Nanobody variants against a HIT domain-containing protein

Target, a HIT domain-containing protein from the Terrabacteria group: MIKMNCIFCKIIKGDIPSYTIYEDDIVKVFLDVNPMSPGHMLIIPKKHFENLDDIDIDTLTHINEIAKKMHILLKEKLNIDGMSIIQNNGDVQEVKHYHMHLKPYYKENNGISVEEVYKKLIG

Starting nanobody: EVQLVESGGGVVQPGGSLRLSCAASGFTVSRAIMYWYRQAAGIERELIASITGAGLTYYVDSVKGRFTISRDNSENTMYLQMNSLRAEDTGLYYCASDPLPSGSSRLPRKYWGQGTLVTVSS

Predicted complex (target, then binder):
């Protein structure tokens, strides 16, 4: 079954653990464990949508509202210098479950671990 | 070991109030996301409120404006203040958290309390 084989659906069910930053009845936000930069996080809907082709507007609106809150959190806790939002569709998509990347930018390199990032963001 | 212990459930009339407590041990509540779930008979547990370590809160629409999640870091305890209770609020209330395991190669996972029963009856 496509849902049974979806790694993000397994994370939502709790079958695969995650560094969860925020969760409500619509979305889950967690850290990418192979981050492009410290604080790289994913926002995913709890319902399985593949990409922009099948996700509804109300869910997209909620994801963007949470992205705004996460942007504030990243600025306050990690002192980011910028942030990119990326959502891949089609052949560039590696996981067929809608996910929005929040990728922090820093003027100076820092090498803090995912665990250290988690501690800063949650506390 | 992580433990979560709920208390404060009971029987209350519609329109009444209750305050639930979730005492945590094995981790610090200010360094974890804390959740309240409820489970009505024959229904899956539903997430009704959460609070992050940074203080970001969430409430499901059916409790928004009536319930307030909070925590007391000195007592390592989370609370749910429930006002204007309705019959549909009846159920088992669970606290939960997914703290980072300290000093371990174990992956984080969600831990649950035993549940505390809230009955709203006329």
């Amino acid at each position: 079954m496509i849902k049974m084989n979806c790694i993000f659906c397994k994370i939502i069910k709790g079958d695969i653990p995650s560094y969860t930053i925020y969760e409500d009845d619509i979305v889950k936000v967690f850290l990418d464990v192979n981050p492009m930069s410290p604080g790289h996080m994913l926002i995913i809907p709890k319902k399985h949508f593949e990409n922009l082709d099948d996700i509804d507007i109300d869910t997209l609106t909620h994801i963007n509202e949470i992205a705004k809150k996460m942007h504030i959190l990243l600025k306050e806790k990690l002192n980011i210098d910028g942030m990119s939002i990326i959502q891949n569709n089609g052949d560039v998509q590696e996981v067929k479950h809608y996910h929005m990347h929040l990728k922090p930018y820093y003027k100076e390199n820092n090498g803090i671990s995912v665990e250290e990032v988690y501690k800063k963001l949650i506390g | 070991e992580v433990q979560l212990v709920e208390s404060g459930g009971g029987v209350v009339q519609p329109g009444g109030s209750l305050r639930l407590s979730c005492a945590a041990s094995g981790f610090t509540v200010s360094r974890a996301i804390m959740y309240w779930y409820r489970q009505a008979a024959g229904i899956e547990r539903e997430l009704i409120a959460s609070i992050t370590g940074a203080g970001l809160t969430y409430y499901v629409d059916s409790v928004k404006g009536r319930f307030t999640i909070s925590r007391d870091n000195s007592e390592n305890t989370m609370y749910l203040q429930m006002n204007s209770l309705r019959a549909e609020d009846t159920g088992l209330y669970y606290c939960a958290s997914d703290p980072l395991p300290s000093g371990s190669s174990r992956l984080p996972r969600k831990y649950w309390g035993q549940g505390t029963l809230v009955t709203v009856s006329s």

The site ran along target residues Pro17 to Asp25, a short strand flanked by loops, and extended onto neighbouring helices, chiefly the C-terminal one bearing Tyr118 and Ile122. All structures and binding verdicts here came from computation, and none was measured. Each step mutated the baseline, meaning the best design up to that point. Numbering is sequential along each chain.

Step 1. Arg31His/Leu56Asn changed a CDR1 arginine that grazed target Ile122 and Gly123, and a CDR2 leucine resting on target Tyr22 and Lys69. The variant was a far poorer predicted binder and could not be placed reliably. Losing a nonpolar partner for Tyr22 may have hurt, but neither mutation was tested alone.

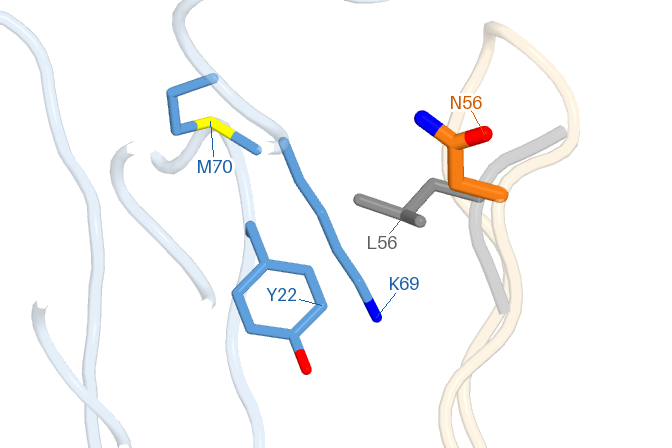
Leu56Asn is shown with the old side chain gray, the new one orange, and target Tyr22, Lys69 and Met70 blue. Only one of the repeated predictions is pictured each time, with dashes for its possible hydrogen bonds; the text follows the consensus of the predictions, so the two can differ.

Step 2. Ser30Asn/Ile33Tyr altered two CDR1 residues: a serine at the fringe of target Ile122 and Gly123, and an isoleucine nestled against target Thr20, Ile21 and Ile122. This gave a much poorer predicted binder, with no dependable pose. Tyrosine was possibly too large for the space between strand and helix.

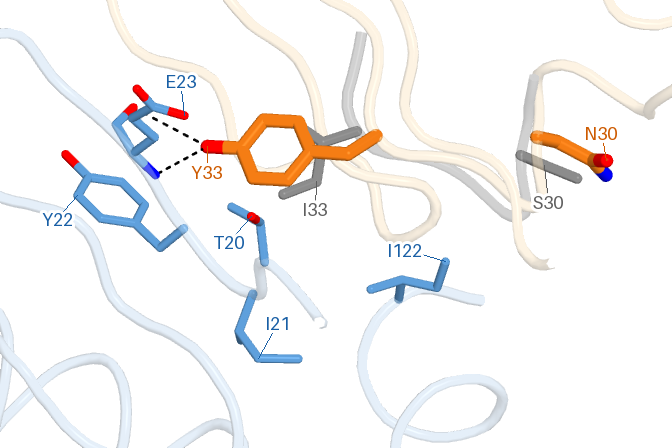
Ile33Tyr and Ser30Asn are shown with target Thr20, Ile21, Tyr22 and Ile122.

Step 3. Ser50Arg replaced a CDR2 serine hydrogen-bonded to the backbone of target Glu23. The single change made a far poorer predicted binder. No convincing bound arrangement emerged, perhaps because arginine lacked room so close to the target backbone.

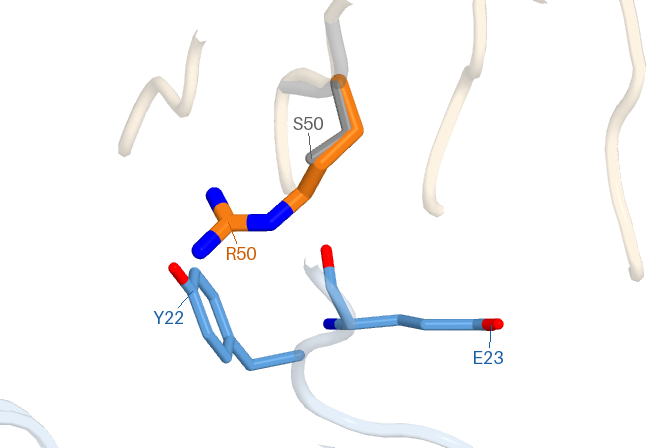
Ser50Arg appears beside target Tyr22 and Glu23.

Step 4. Ala54Val/Leu107Pro changed a CDR2 alanine that brushed target Leu73, Lys77 and Ile122, and a CDR3 leucine lying against target Pro17. The result was a better predicted binder and became the baseline. Val54 packed against target Leu73, while Pro107 covered target Pro17, Ser18 and Tyr19. Both plausibly improved the fit, though this step could not apportion credit.

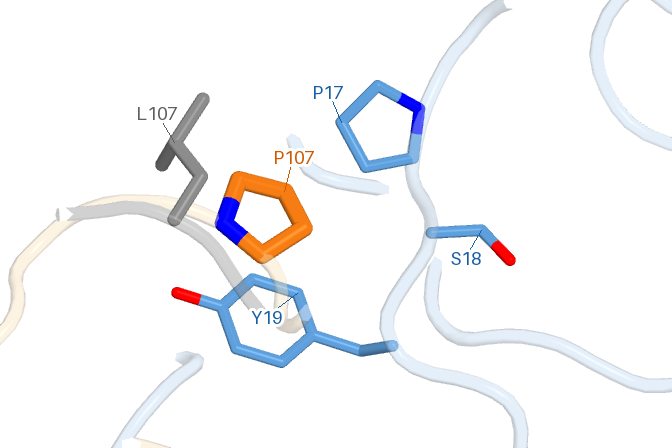
Leu107Pro is shown with target Pro17, Ser18 and Tyr19.

Step 5. Asp98Gln replaced a CDR3 aspartate whose backbone hydrogen-bonded to target Tyr118. It yielded a better predicted binder and was carried forward. Gln98 kept that bond and added bonds to target Thr20 and the Ser18 backbone, probably because the longer amide could donate hydrogen bonds. Elsewhere, the backbones of binder Val54 and Arg106 bonded to target Ile122 and Tyr19 respectively, while binder Leu56 left target Lys69.

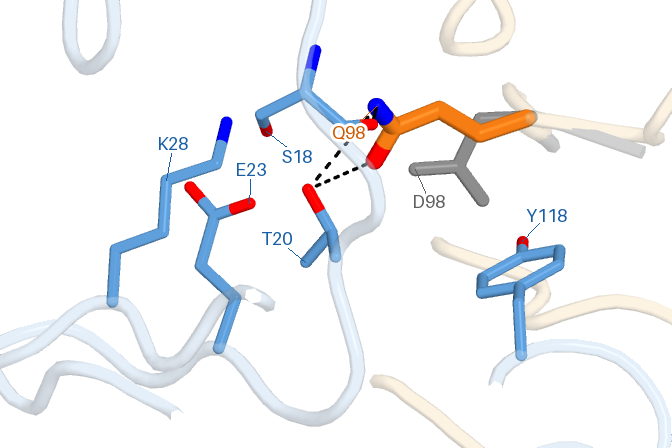
Asp98Gln appears among target Ser18, Thr20, Glu23, Lys28 and Tyr118.

Step 6. Pro107Tyr put an aromatic ring where proline had covered target Pro17, Ser18 and Tyr19. The variant was a much poorer predicted binder. Tyr107 missed Ser18, suggesting that its bulk fitted this loop badly, and new contacts from binder Gln98 and Pro101 to target Tyr118 did not compensate.

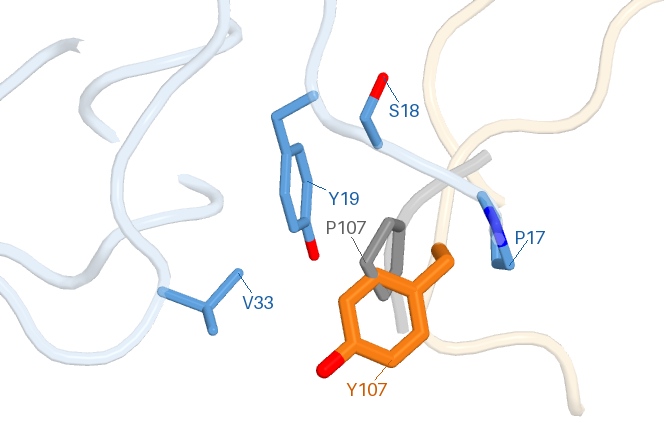
Pro107Tyr is drawn with target Pro17, Ser18, Tyr19 and Val33.

Step 7. Pro107Leu exchanged the same proline, on target Pro17 to Tyr19, for the starting residue. This was a poorer predicted binder, again lacking the Ser18 contact. Because binder Val54 remained, the comparison showed that proline contributed in its own right, probably through shape or loop stiffness.

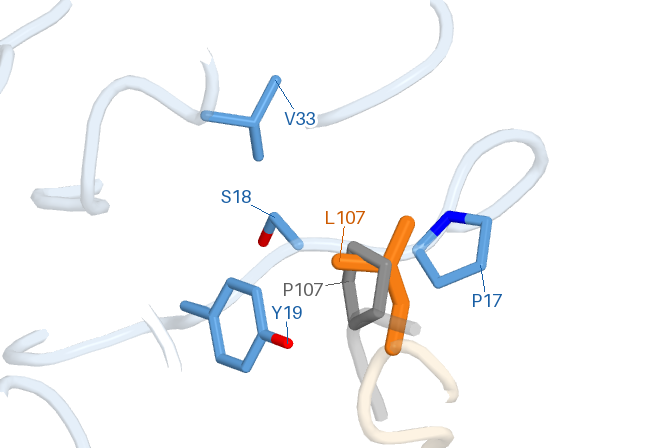
Pro107Leu is shown beside target Pro17, Ser18 and Tyr19.

Step 8. Ile33Val/Leu100Pro changed an isoleucine then resting on target Ile122, and a CDR3 leucine against target Tyr118 and Lys119. A far poorer predicted binder resulted. Val33 only skimmed the target, whereas Pro100 retained both helix contacts and added Ile122. Valine may have left a gap, or proline may have strained the loop.

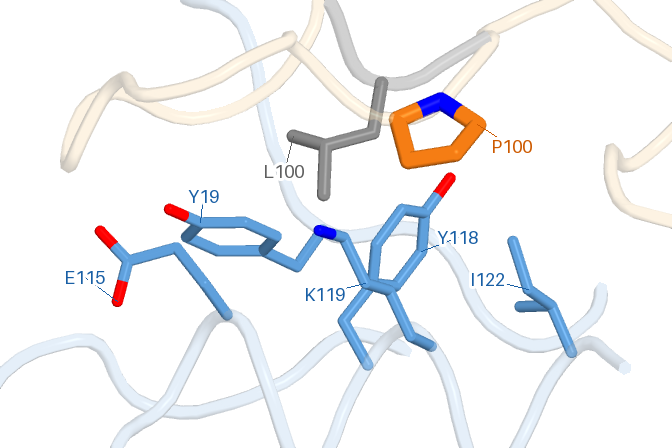
Leu100Pro appears with target Tyr118, Lys119 and Ile122.

Step 9. Tyr58Phe/Ser105Asn altered a CDR2 tyrosine that lay across target Tyr22, Asp24 and Asp25 and hydrogen-bonded to Asp25, plus a CDR3 serine grazing target Tyr19 and Glu115. The pair made a better predicted binder, which became the baseline. Phe58 preserved the packing without the hydrogen bonds, and the Asn105 backbone bonded to target Tyr19. The hydroxyl therefore seemed dispensable, although either mutation could have supplied the gain.

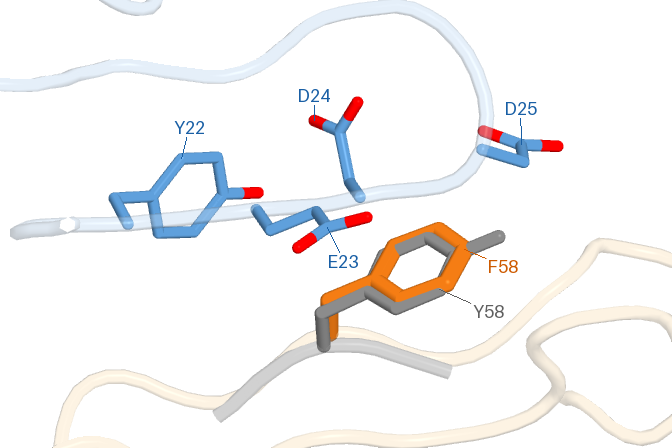
Tyr58Phe is shown with target Tyr22, Glu23, Asp24 and Asp25.

Step 10. Gln98Arg/Arg106Glu replaced the glutamine bonded to target Thr20 and Tyr118, and a CDR3 arginine that scarcely reached target Tyr19. The variant was a poorer predicted binder. Arg98 touched Thr20 but lost both bonds and sat near target Lys28, while Glu106 stayed peripheral. Binder Lys110 also lost its salt bridge to target Glu23, so crowded positive charge was a plausible cause.

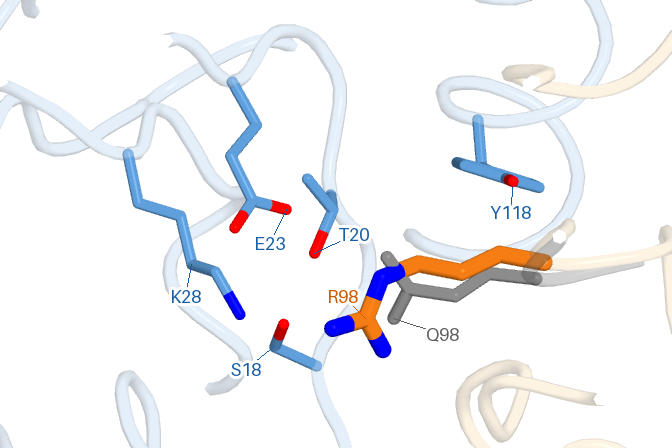
Gln98Arg is drawn among target Thr20, Glu23, Lys28 and Tyr118.

Step 11. Pro107Ile substituted a branched side chain for the proline on target Pro17, Ser18 and Tyr19. It was about as good a predicted binder, and the baseline kept proline. Unlike leucine and tyrosine, isoleucine maintained all these contacts, suggesting that fit against Ser18 mattered more than the proline ring itself.

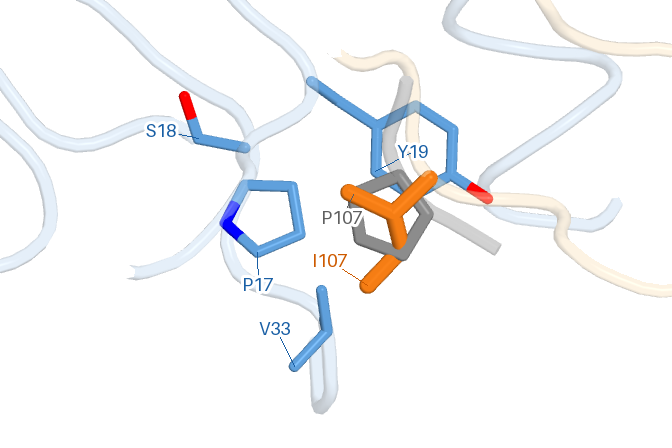
Pro107Ile appears beside target Pro17, Ser18 and Tyr19.

Step 12. Ser50Gly removed the side chain of the serine bonded to the target Glu23 backbone. Predicted binding was essentially unchanged, and serine stayed. Gly50 made no consistent target contact, so smallness appeared more important here than the hydrogen bond.

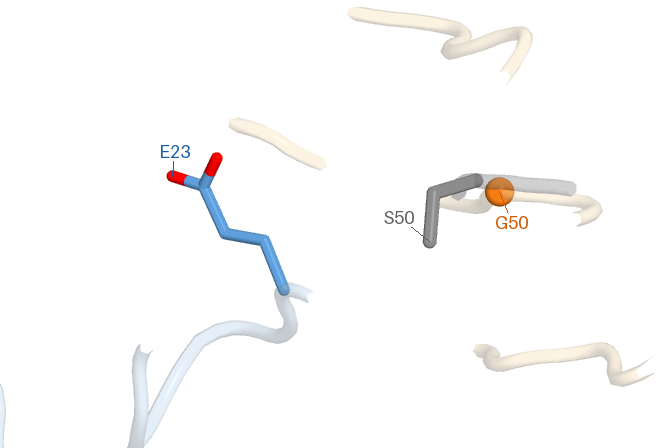
Ser50Gly is shown with target Glu23.

Step 13. Pro107Asp/Pro108His replaced adjacent CDR3 prolines, the first on target Pro17 to Tyr19 and the second on target Tyr19 and Tyr118. Together they gave a much poorer predicted binder. His108 kept its neighbours and hydrogen-bonded to Tyr19, but Asp107 merely brushed Pro17, and binder Gln98 lost its bond to Tyr118. Reduced packing and a looser loop were likely contributors.

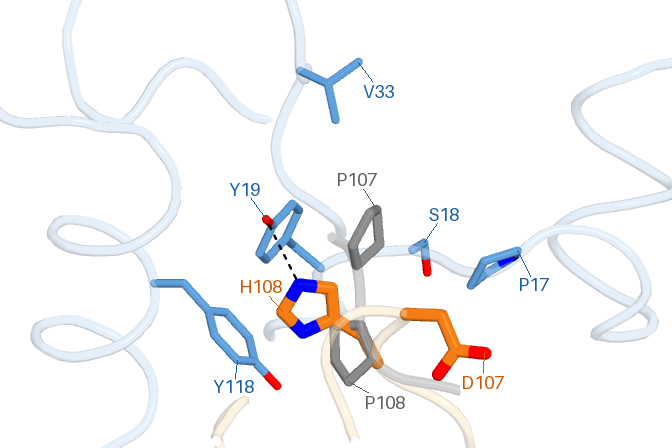
Pro107Asp and Pro108His are drawn with target Pro17, Ser18, Tyr19 and Tyr118.

Step 14. Phe58Lys/Pro107Ile changed the ring lying across target Tyr22, Asp24 and Asp25, and the proline on target Pro17 to Tyr19. This was a far poorer predicted binder, with no trustworthy pose. Since Pro107Ile alone had been neutral, Phe58Lys was the probable cause. Nearby acidic residues apparently could not make lysine a substitute for aromatic packing.

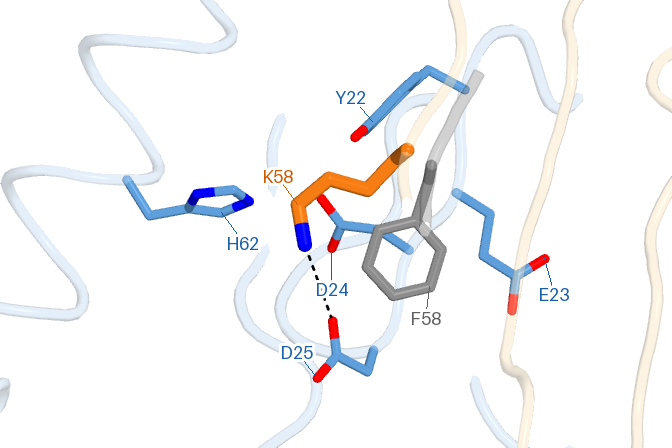
Phe58Lys appears with target Tyr22, Asp24, Asp25 and His62.

Step 15. Arg31Leu/Ser104Lys altered two marginal residues, the arginine near target Ile122 and Gly123 and a CDR3 serine near target Glu115. The outcome was a much poorer predicted binder. Both replacements remained marginal, and the contacts did not explain the drop.

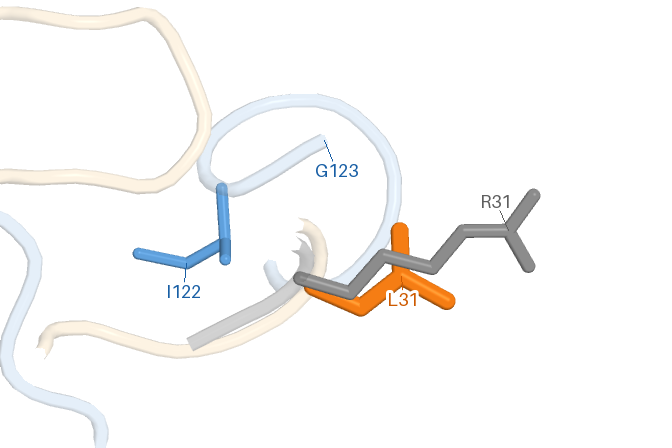
Arg31Leu is shown beside target Ile122 and Gly123.

Step 16. Tyr35Lys/Ser104Asn changed a CDR1 tyrosine that packed against and hydrogen-bonded to target Glu23, and the serine grazing target Glu115. The variant proved a far poorer predicted binder. Asn104 stayed peripheral, while Lys35 formed a salt bridge with Glu23 but approached target Lys28. Binder Lys110 lost its own bridge, and binder Ile33 shifted from target Thr20 and Ile21 to Tyr22. The added lysine may have displaced an existing ion pair while disturbing the packing.

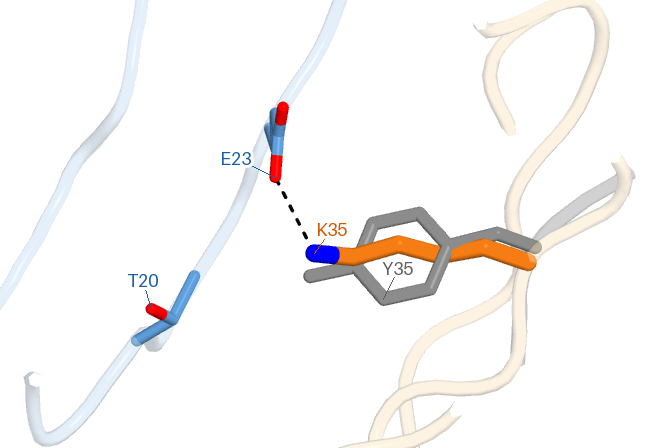
Tyr35Lys is drawn with target Thr20 and Glu23.

Step 17. Ile33Phe/Leu56Val enlarged the residue against target Thr20, Ile21 and Ile122, and shortened the one on target Tyr22. It produced a much poorer predicted binder. Phe33 traded Ile122 for Tyr22, Val56 had no stable contact, and binder Val54 came off target Leu73. Either mutation could have unsettled this nonpolar patch.

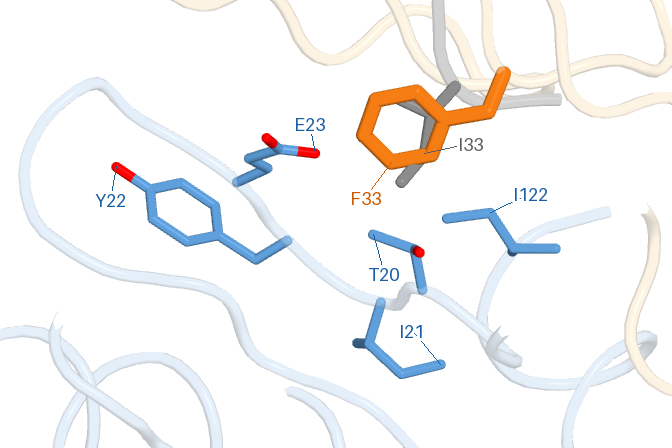
Ile33Phe appears among target Thr20, Ile21, Tyr22 and Ile122.

The best design came from step 9 and carried Ala54Val/Tyr58Phe/Asp98Gln/Ser105Asn/Leu107Pro. It was a far better predicted binder than the start, with a confidently modelled interface.

Final nanobody: EVQLVESGGGVVQPGGSLRLSCAASGFTVSRAIMYWYRQAAGIERELIASITGVGLTFYVDSVKGRFTISRDNSENTMYLQMNSLRAEDTGLYYCASQPLPSGSNRPPRKYWGQGTLVTVSS

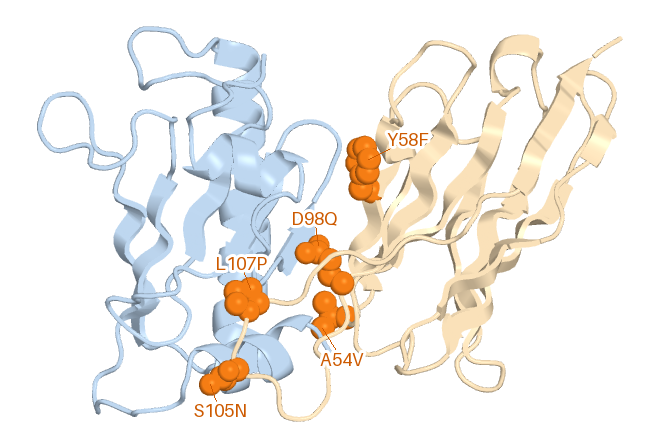
The final complex is shown with the target pale blue, the binder pale orange, and side chains that differ from the start as orange spheres.

The predictions favored close packing along the target's Pro17 to Asp25 stretch and adjoining helices. The clearest preferences in the binder were proline or isoleucine at 107, fitting against target Ser18; glutamine at 98, bonding to target Thr20; and a small residue at 50. Paired mutations gave less direct support to an aromatic ring at 58, isoleucine at 33, valine at 54, leucines at 56 and 100, asparagine at 105 and proline at 108. Binder Tyr35 and Lys110 together engaged target Glu23.

The predictions disfavored arginine at binder position 50 and leucine or tyrosine at 107. Paired changes also argued against resizing 33, shortening 56, placing lysine at 58 or aspartate at 107, and adding positive charge at 35 or 98, near target Lys28. Even peripheral binder Arg31 and Ser104 could not be assumed free to vary, since every variant that changed either was a far poorer predicted binder.